# Side-chain swaps in a nanobody against a peptide ABC transporter substrate-binding protein

The target was a peptide ABC transporter substrate-binding protein from Cyanophyceae.

Target sequence: MTKNIPPSSDDNNTPENPGRKPKKVKLILIGSPEKVWKTIIALYGLKYAYPNEWSTPDPTGKPDEIMTFLIRYFYVD

Starting nanobody, numbered sequentially along the chain: QLQLVESGGGLVQAGGSMRLSCAASRNIKRYILGWHRQAPGKQRELVAKIVDHVTDYADSVKGRFTISRDNTKNTVYLQMNSLKVEDTAVYYCAARDFFSGKDYWGQGTQVTVSS

Computed backbone of the complex, before any changes:
């Protein structure tokens, strides 16, 4: 399984250029288990993410509602 | 708990075809389903995966193997065509419950491809 691999952390403290370090975006899916599952299938069909890249879902505390997340790393210029 | 039982393995000549079946003890709708194989002395490897309608294959089997499912029979299939001696392995059906992160494995079925 391909996993979302974090970029290297060898970028030493360089305050003048924040784009030298990769940034992360956290994508969060919240909804009923059925709708979250269907969304993950759709994203997999679009080749955006493998299903195993999403966190194991957690209940949100609301009825019939779960949360899962995916982290993406990228460089900003 | 989900139980998986493979069938359909056996001996086949190179160039032949074989269909494996994996019967699941319950509804397979929300599982990541797949076939893996392990040849003697090798690590177990993914062969094919199906998530709802979306399929993915190892490069070594693309164009020769087809994974499919029948939700009314709770069954996953692997159609294997143009078999090669290097396809010889124990084939395992696997399922992952996305919501719990738990994996389930069958006991395996031997496929032997003779030259």
């Amino acid at each position: 399984m391909t996993k979302n691999i974090p970029p290297s952390s060898d970028d030493n403290n360089t305050p003048e250029n924040p784009g030298r370090k990769p940034k992360k975006v956290k994508l969060i899916l919240i909804g009923s288990p059925e709708k979250v599952w269907k969304t993950i299938i759709a994203l997999y069909g679009l080749k955006y993410a493998y299903p195993n890249e999403w966190s194991t879902p957690d209940p949100t505390g609301k009825p019939d509602e779960i949360m899962t997340f995916l982290i993406r790393y990228f460089y900003v210029d | 708990q989900l139980q998986l039982v493979e069938s359909g393995g056996g001996l086949v000549q190179a160039g032949g075809s074989m269909r494996l079946s994996c019967a699941a003890s319950r509804n397979i709708k929300r599982y990541i389903l797949g076939w893996h194989r392990q040849a003697p002395g090798k690590q177990r490897e993914l062969v094919a995966k199906i998530v709802d309608h979306v399929t993915d294959y190892a490069d070594s089997v693309k164009g020769r193997f087809t994974i499919s499912r029948d939700n009314t029979k709770n069954t996953v299939y692997l159609q294997m065509n143009s078999l090669k001696v290097e396809d010889t392995a124990v084939y395992y059906c696997a399922a992952r419950d996305f919501f719990s992160g738990k994996d389930y494995w069958g006991q395996g079925t031997q496929v032997t491809v003779s030259s």

Every structure and outcome here reflects a model's prediction of the interface, not a laboratory measurement.

## 1. Arg30Glu

The model suggested that Arg30Glu, in the binder's CDR1, left affinity lower than that of the starting design, the first reference. Arg30 had rested against the target's helical residues Pro33, Glu34 and Trp37, whereas the glutamate variant could not be placed with confidence. A negative charge beside the target's Glu34 may have been repelled. Arg30 stayed.

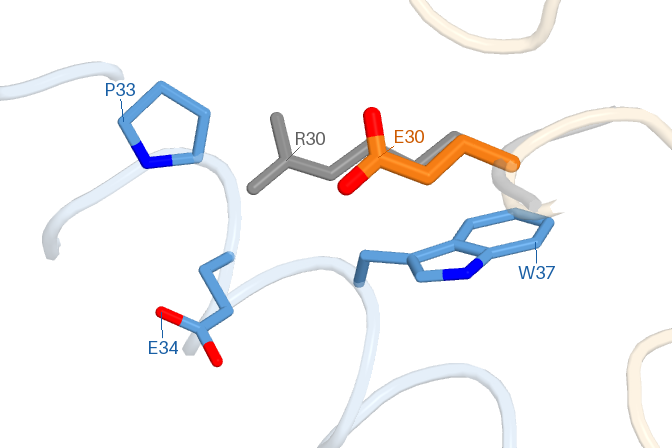
Arg30Glu, with the old side chain in gray, the new one in orange, and the target's Pro33, Glu34 and Trp37 in blue. Here and below, any dashes link polar atoms that lie close in one sampled model; the text counts only contacts that most of the models share.

## 2. Phe98Tyr and Phe99Glu

As for Phe98Tyr with Phe99Glu in CDR3, the binder ended up with far worse predicted binding. Its Phe98 had lain against the target's Trp37, Ile40, Trp54 and Pro57, and its Phe99 against the target's Pro33, Trp37, Pro57 and Ile66. No reliable arrangement emerged for the variant. Burying a hydroxyl and a carboxylate on this nonpolar surface was probably costly, though their effects could not be separated. Both phenylalanines stayed.

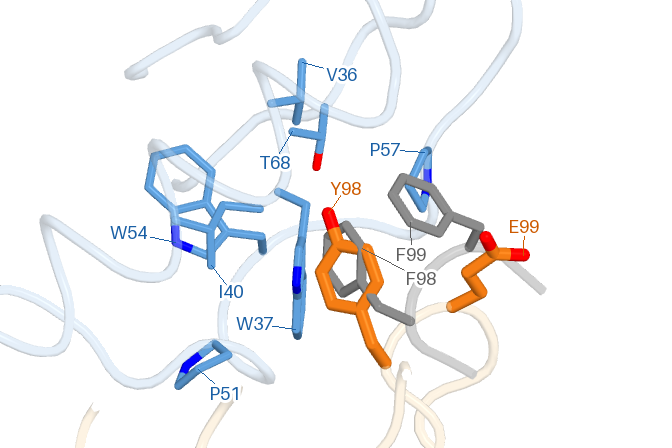
Phe98Tyr and Phe99Glu with the target's Val36, Trp37, Ile40, Pro51, Trp54, Pro57 and Thr68.

## 3. Val51Ile

Val51Ile, in CDR2, probably left the binder holding the target less tightly, according to the prediction. Valine had sat among the target's Trp37, Tyr44 and Pro51, but with isoleucine the binder's placement became uncertain. Both side chains are hydrophobic and branched, so the extra carbon may have crowded a snug site. The swap was dropped.

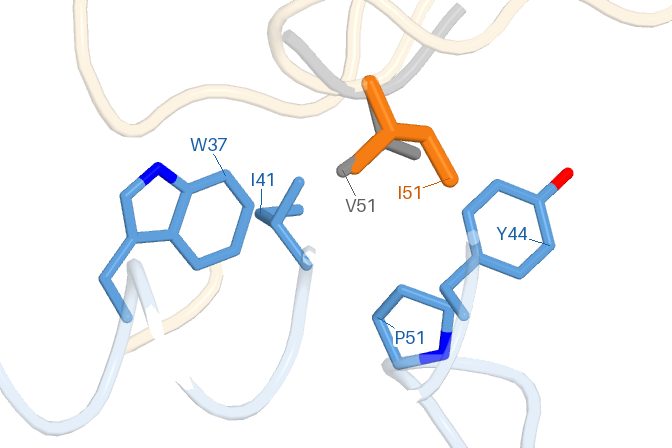
Val51Ile with the target's Trp37, Ile41, Tyr44 and Pro51.

## 4. Val54Ala and Asp56Ile

Computed binding after Val54Ala and Asp56Ile, both in CDR2, was much weaker. The binder's Val54 had covered the target's helical Tyr44 and Gly45, while its Asp56 had only grazed the target's Tyr44 and Tyr50. The variant gave no dependable picture of its contacts. Lost nonpolar cover, the removal of a charged group, or both could have been responsible. Neither swap was kept.

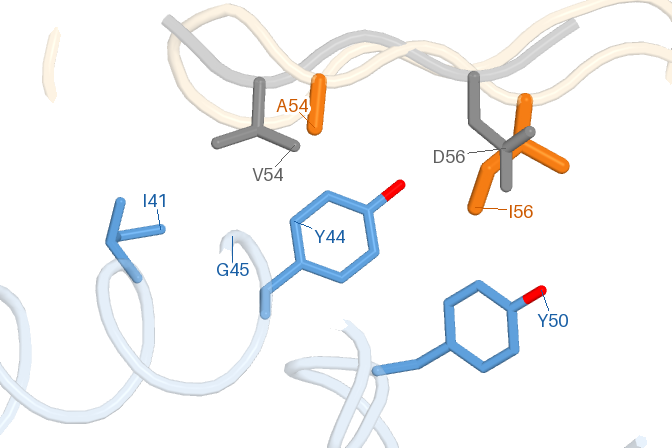
Val54Ala and Asp56Ile with the target's Ile41, Tyr44, Gly45 and Tyr50.

## 5. Ile32Val

With Ile32Val in CDR1, the binder was predicted to bind about as before. Valine met the target's Pro51 just as isoleucine had, suggesting that the smaller hydrophobic group was enough to reach the proline ring. The reference kept Ile32.

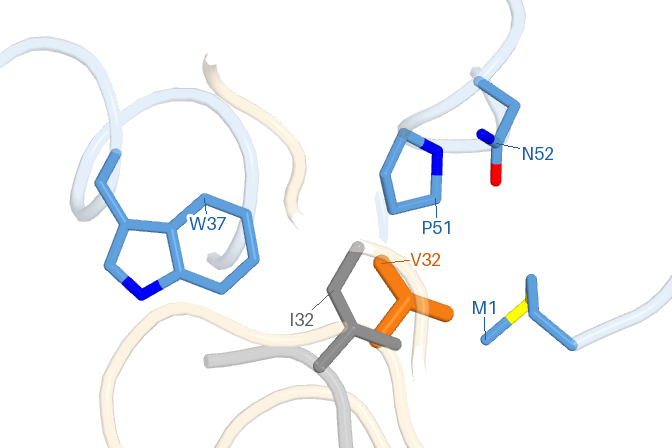
Ile32Val with the target's Met1, Trp37, Pro51 and Asn52.

## 6. Arg30Tyr and Asp103Asn

Under Arg30Tyr in CDR1 and Asp103Asn in CDR3, the modelled affinity moved upward. Tyrosine kept arginine's packing against the target's Glu34 and Trp37, gave up Pro33 and formed a hydrogen bond to Glu34. Its ring and hydroxyl plausibly suited a patch that was both aromatic and acidic.

Binder position 103 made no lasting contact in either form. Elsewhere, the binder's Phe98 lost the target's Trp54, and its Phe99 lost the target's Trp37. The contacts pointed toward the tyrosine, but this variant alone could not assign the credit. Both swaps entered the reference.

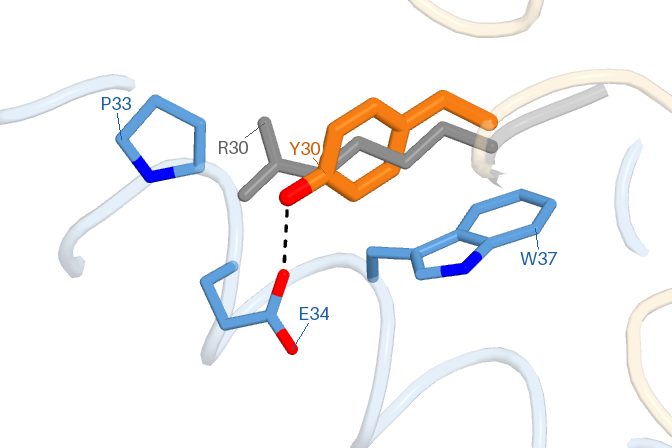
Arg30Tyr with the target's Pro33, Glu34 and Trp37.

## 7. Asp56Tyr

The model suggested that Asp56Tyr left affinity far below that of the new reference. Aspartate had merely brushed the target's Tyr44 and Tyr50, yet the variant could not be reliably positioned. Such light contact did not explain the loss. Together with variant 4, it hinted that CDR2 needed a small or charged residue here, and Asp56 stayed.

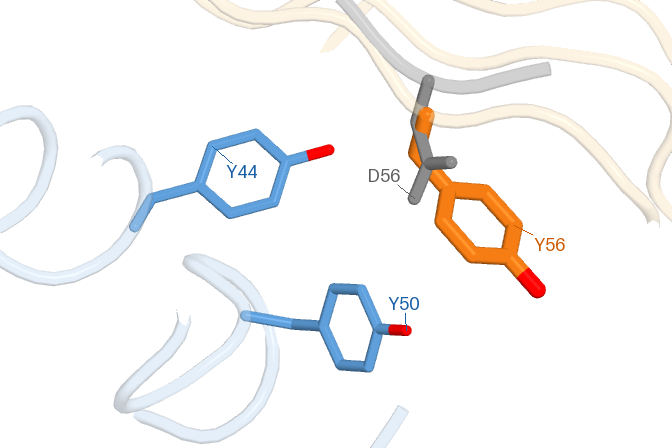
Asp56Tyr with the target's Tyr44 and Tyr50.

## 8. Phe99Tyr and Ser100Leu

As for Phe99Tyr with Ser100Leu in CDR3, the binder ended up binding worse in the prediction. Tyrosine retained phenylalanine's contacts with the target's Pro33 and Ile66 and hydrogen-bonded to the Pro33 backbone, but lost Pro57. Leucine, like serine, only skimmed the target's Thr56. The hydrogen bond may not have repaid the lost packing, or leucine may have disturbed the loop. Both swaps were discarded.

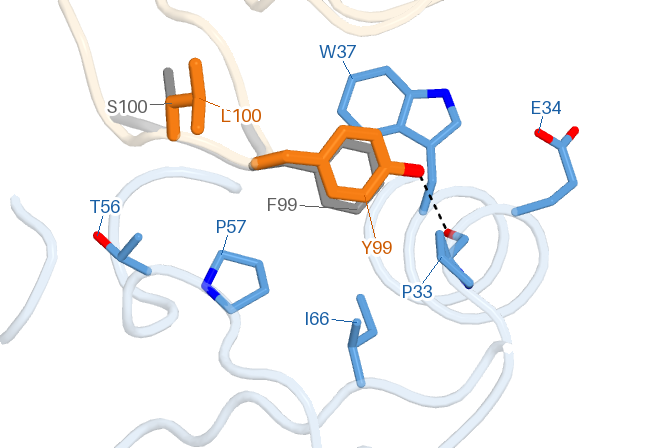
Phe99Tyr and Ser100Leu with the target's Pro33, Glu34, Trp37, Thr56, Pro57 and Ile66.

## 9. Arg96Trp

Arg96Trp, in CDR3, probably left the binder gripping the target more tightly, as modelled. Arginine had touched the target's Asn52 in the starting design but had no stable partner in the reference. Tryptophan lay against the target's Pro51 and Asn52, and its broad, rigid ring likely offered a better packing surface than a flexible charged chain.

In CDR1, Lys29 gained a backbone hydrogen bond with the target's Trp37, while the binder's Tyr30 reached the target's Pro33 and lost its hydrogen bond to Glu34. This variant became the reference.

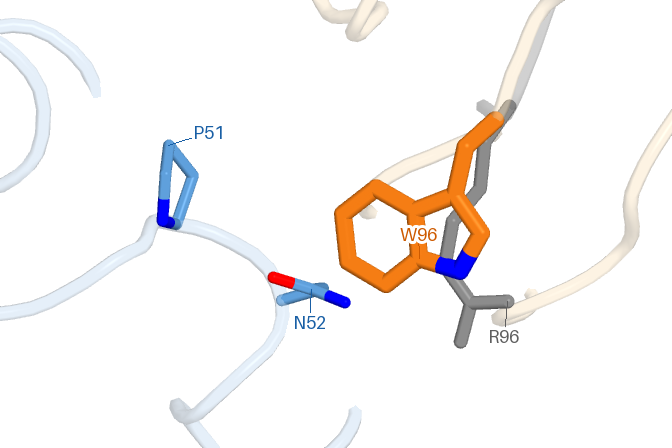
Arg96Trp with the target's Pro51 and Asn52.

## 10. Tyr30Ala

Predicted binding after Tyr30Ala was far weaker. Tyrosine had spanned the target's Pro33, Glu34 and Trp37, whereas alanine scarcely reached Trp37. The binder's Lys29 also lost its salt bridge to the target's Glu34 and its backbone hydrogen bond with Trp37. New contacts from the binder's Phe98 to the target's Trp54 and Thr68 did not compensate. A large side chain here seemed both to cover the helix and to position its neighbor, and Tyr30 stayed.

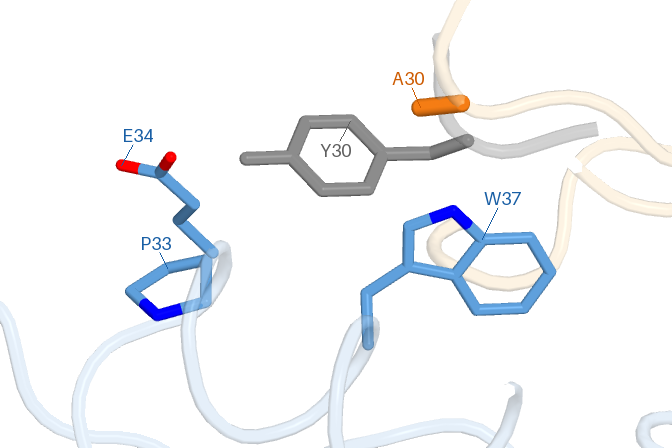
Tyr30Ala with the target's Pro33, Glu34 and Trp37.

## 11. Ser100Thr

Carrying Ser100Thr, the binder was expected to bind about as readily as before. Both residues made only glancing contact with Thr56 in a target loop. Threonine preserved the hydroxyl, and its added methyl apparently found little to do. The reference kept serine.

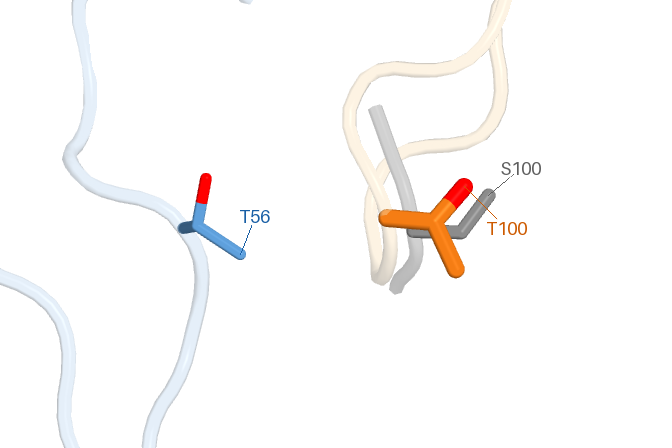
Ser100Thr with the target's Thr56.

## 12. Ser100Gly

Under Ser100Gly, the computed affinity moved sharply downward. The faint contact with the target's Thr56 disappeared, and the binder's Tyr30 came away from the target's Pro33. These changes seemed small for so large a loss. Glycine allows more backbone freedom and may have loosened the loop bearing the binder's Phe98 and Phe99. The swap was dropped.

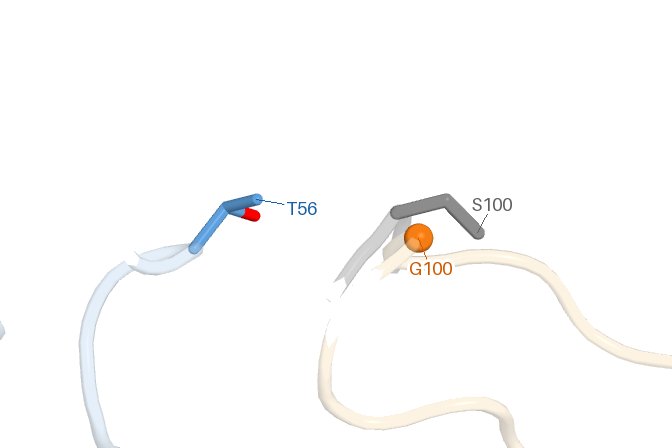
Ser100Gly with the target's Thr56.

## 13. Val51Phe

The model suggested that Val51Phe left affinity much lower than before. Phenylalanine kept valine's contacts with the target's Trp37, Tyr44 and Pro51 and added Ile41. The binder also gained a salt bridge from Asp52 to the target's Lys38 and a hydrogen bond from Asp56 to the target's Tyr44, although its Val54 left the target's Gly45.

These mostly added contacts did not account for the outcome. As with isoleucine, extra bulk may have forced CDR2 into a poorer fit. Val51 stayed.

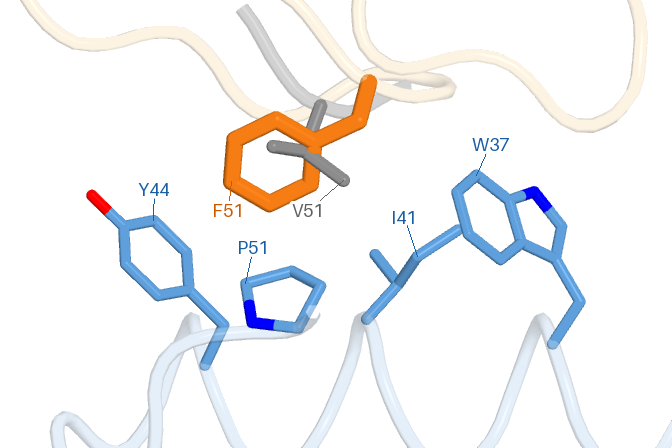
Val51Phe with the target's Trp37, Ile41, Tyr44 and Pro51.

## 14. Val54Trp

As for Val54Trp, the binder ended up with about the same predicted binding. Tryptophan covered the target's Tyr44 and Gly45 as valine had, while the binder's Val51 lost touch with the target's Trp37 and Pro51. The position appeared to have room for a large ring but drew no net benefit from it. The reference kept Val54.

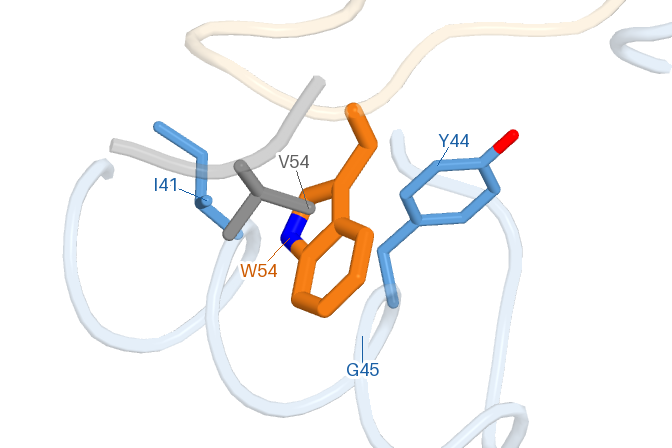
Val54Trp with the target's Ile41, Tyr44 and Gly45.

## 15. Tyr31Asn

Judging by the prediction, Tyr31Asn in CDR1 probably left the binder holding the target more tightly. Neither tyrosine nor asparagine did more than brush the target's Trp37, but the binder's Trp96 now packed against that residue. The benefit may therefore have been indirect, with the smaller side chain letting the tryptophans meet. The swap joined the reference.

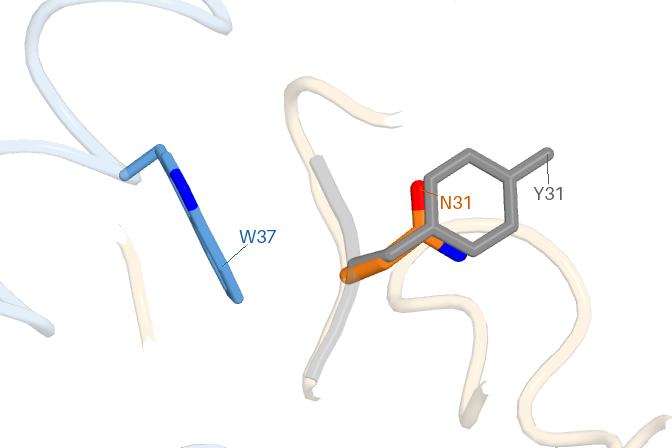
Tyr31Asn with the target's Trp37.

## 16. Asn103Asp

Modelled binding after Asn103Asp, which restored the starting residue, was essentially the same. Asparagine had made no persistent contact, and aspartate only grazed the target's Met1. This indifference suggested that Arg30Tyr had supplied the gain in variant 6. The reference kept Asn103.

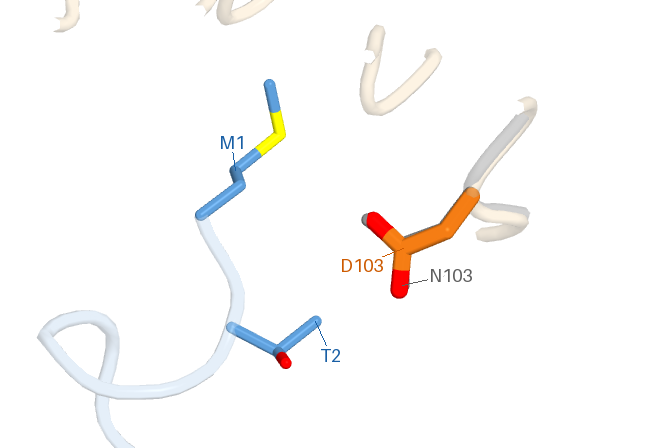
Asn103Asp with the target's Met1 and Thr2.

## 17. Ala94Gly

With Ala94Gly at the base of CDR3, the binder was predicted to bind much as before. Neither residue engaged the target consistently, so the methyl group seemed to matter little to the interface. The swap was not carried forward.

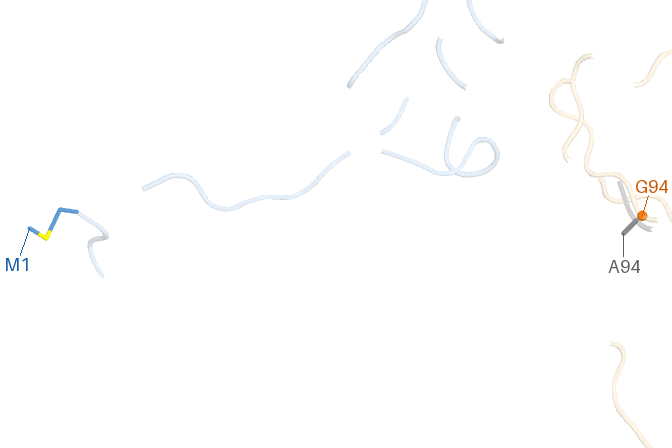
Ala94Gly with the target's Met1.

## The final design

The best design was variant 15, which carried Arg30Tyr, Tyr31Asn, Arg96Trp and Asp103Asn. Its predicted binding was far better than that of the starting nanobody, and its interface was modelled with confidence.

Final sequence: QLQLVESGGGLVQAGGSMRLSCAASRNIKYNILGWHRQAPGKQRELVAKIVDHVTDYADSVKGRFTISRDNTKNTVYLQMNSLKVEDTAVYYCAAWDFFSGKNYWGQGTQVTVSS

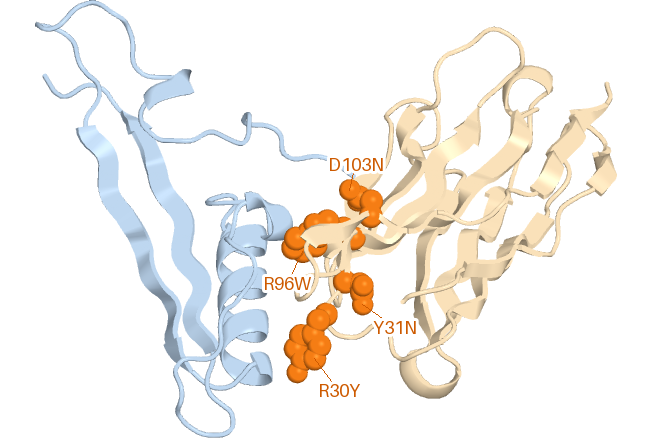
The whole final complex, with the target in pale blue, the binder in pale orange, and the side chains that differ from the start as orange spheres.

## What this target wants from a binder

The predictions favored aromatic side chains around the target's Trp37 and nearby prolines. The binder's Tyr30 covered the target's Pro33, Glu34 and Trp37, and its Trp96 bridged the target's Trp37, Pro51 and Asn52. Its Phe98 met the target's Val36, Trp37, Ile40, Pro57 and Thr68, and its Phe99 the target's Pro33 and Pro57. Beside this largely nonpolar surface, the binder's Lys29 formed a salt bridge with the target's Glu34.

At the binder's supporting positions, the predictions favored compact residues: asparagine at 31, isoleucine or valine at 32, valine at 51, aspartate at 56, and serine or threonine at 100. Position 54 accepted valine or tryptophan, and positions 94 and 103 tolerated the small changes tried.

The predictions argued against glutamate or alanine at binder position 30, added bulk at 51, tyrosine at 56 and glycine at 100. More polar replacements for Phe98 and Phe99 also fared poorly, though they were tested only in paired swaps. Extra hydrogen bonds or salt bridges did not by themselves ensure better predicted binding.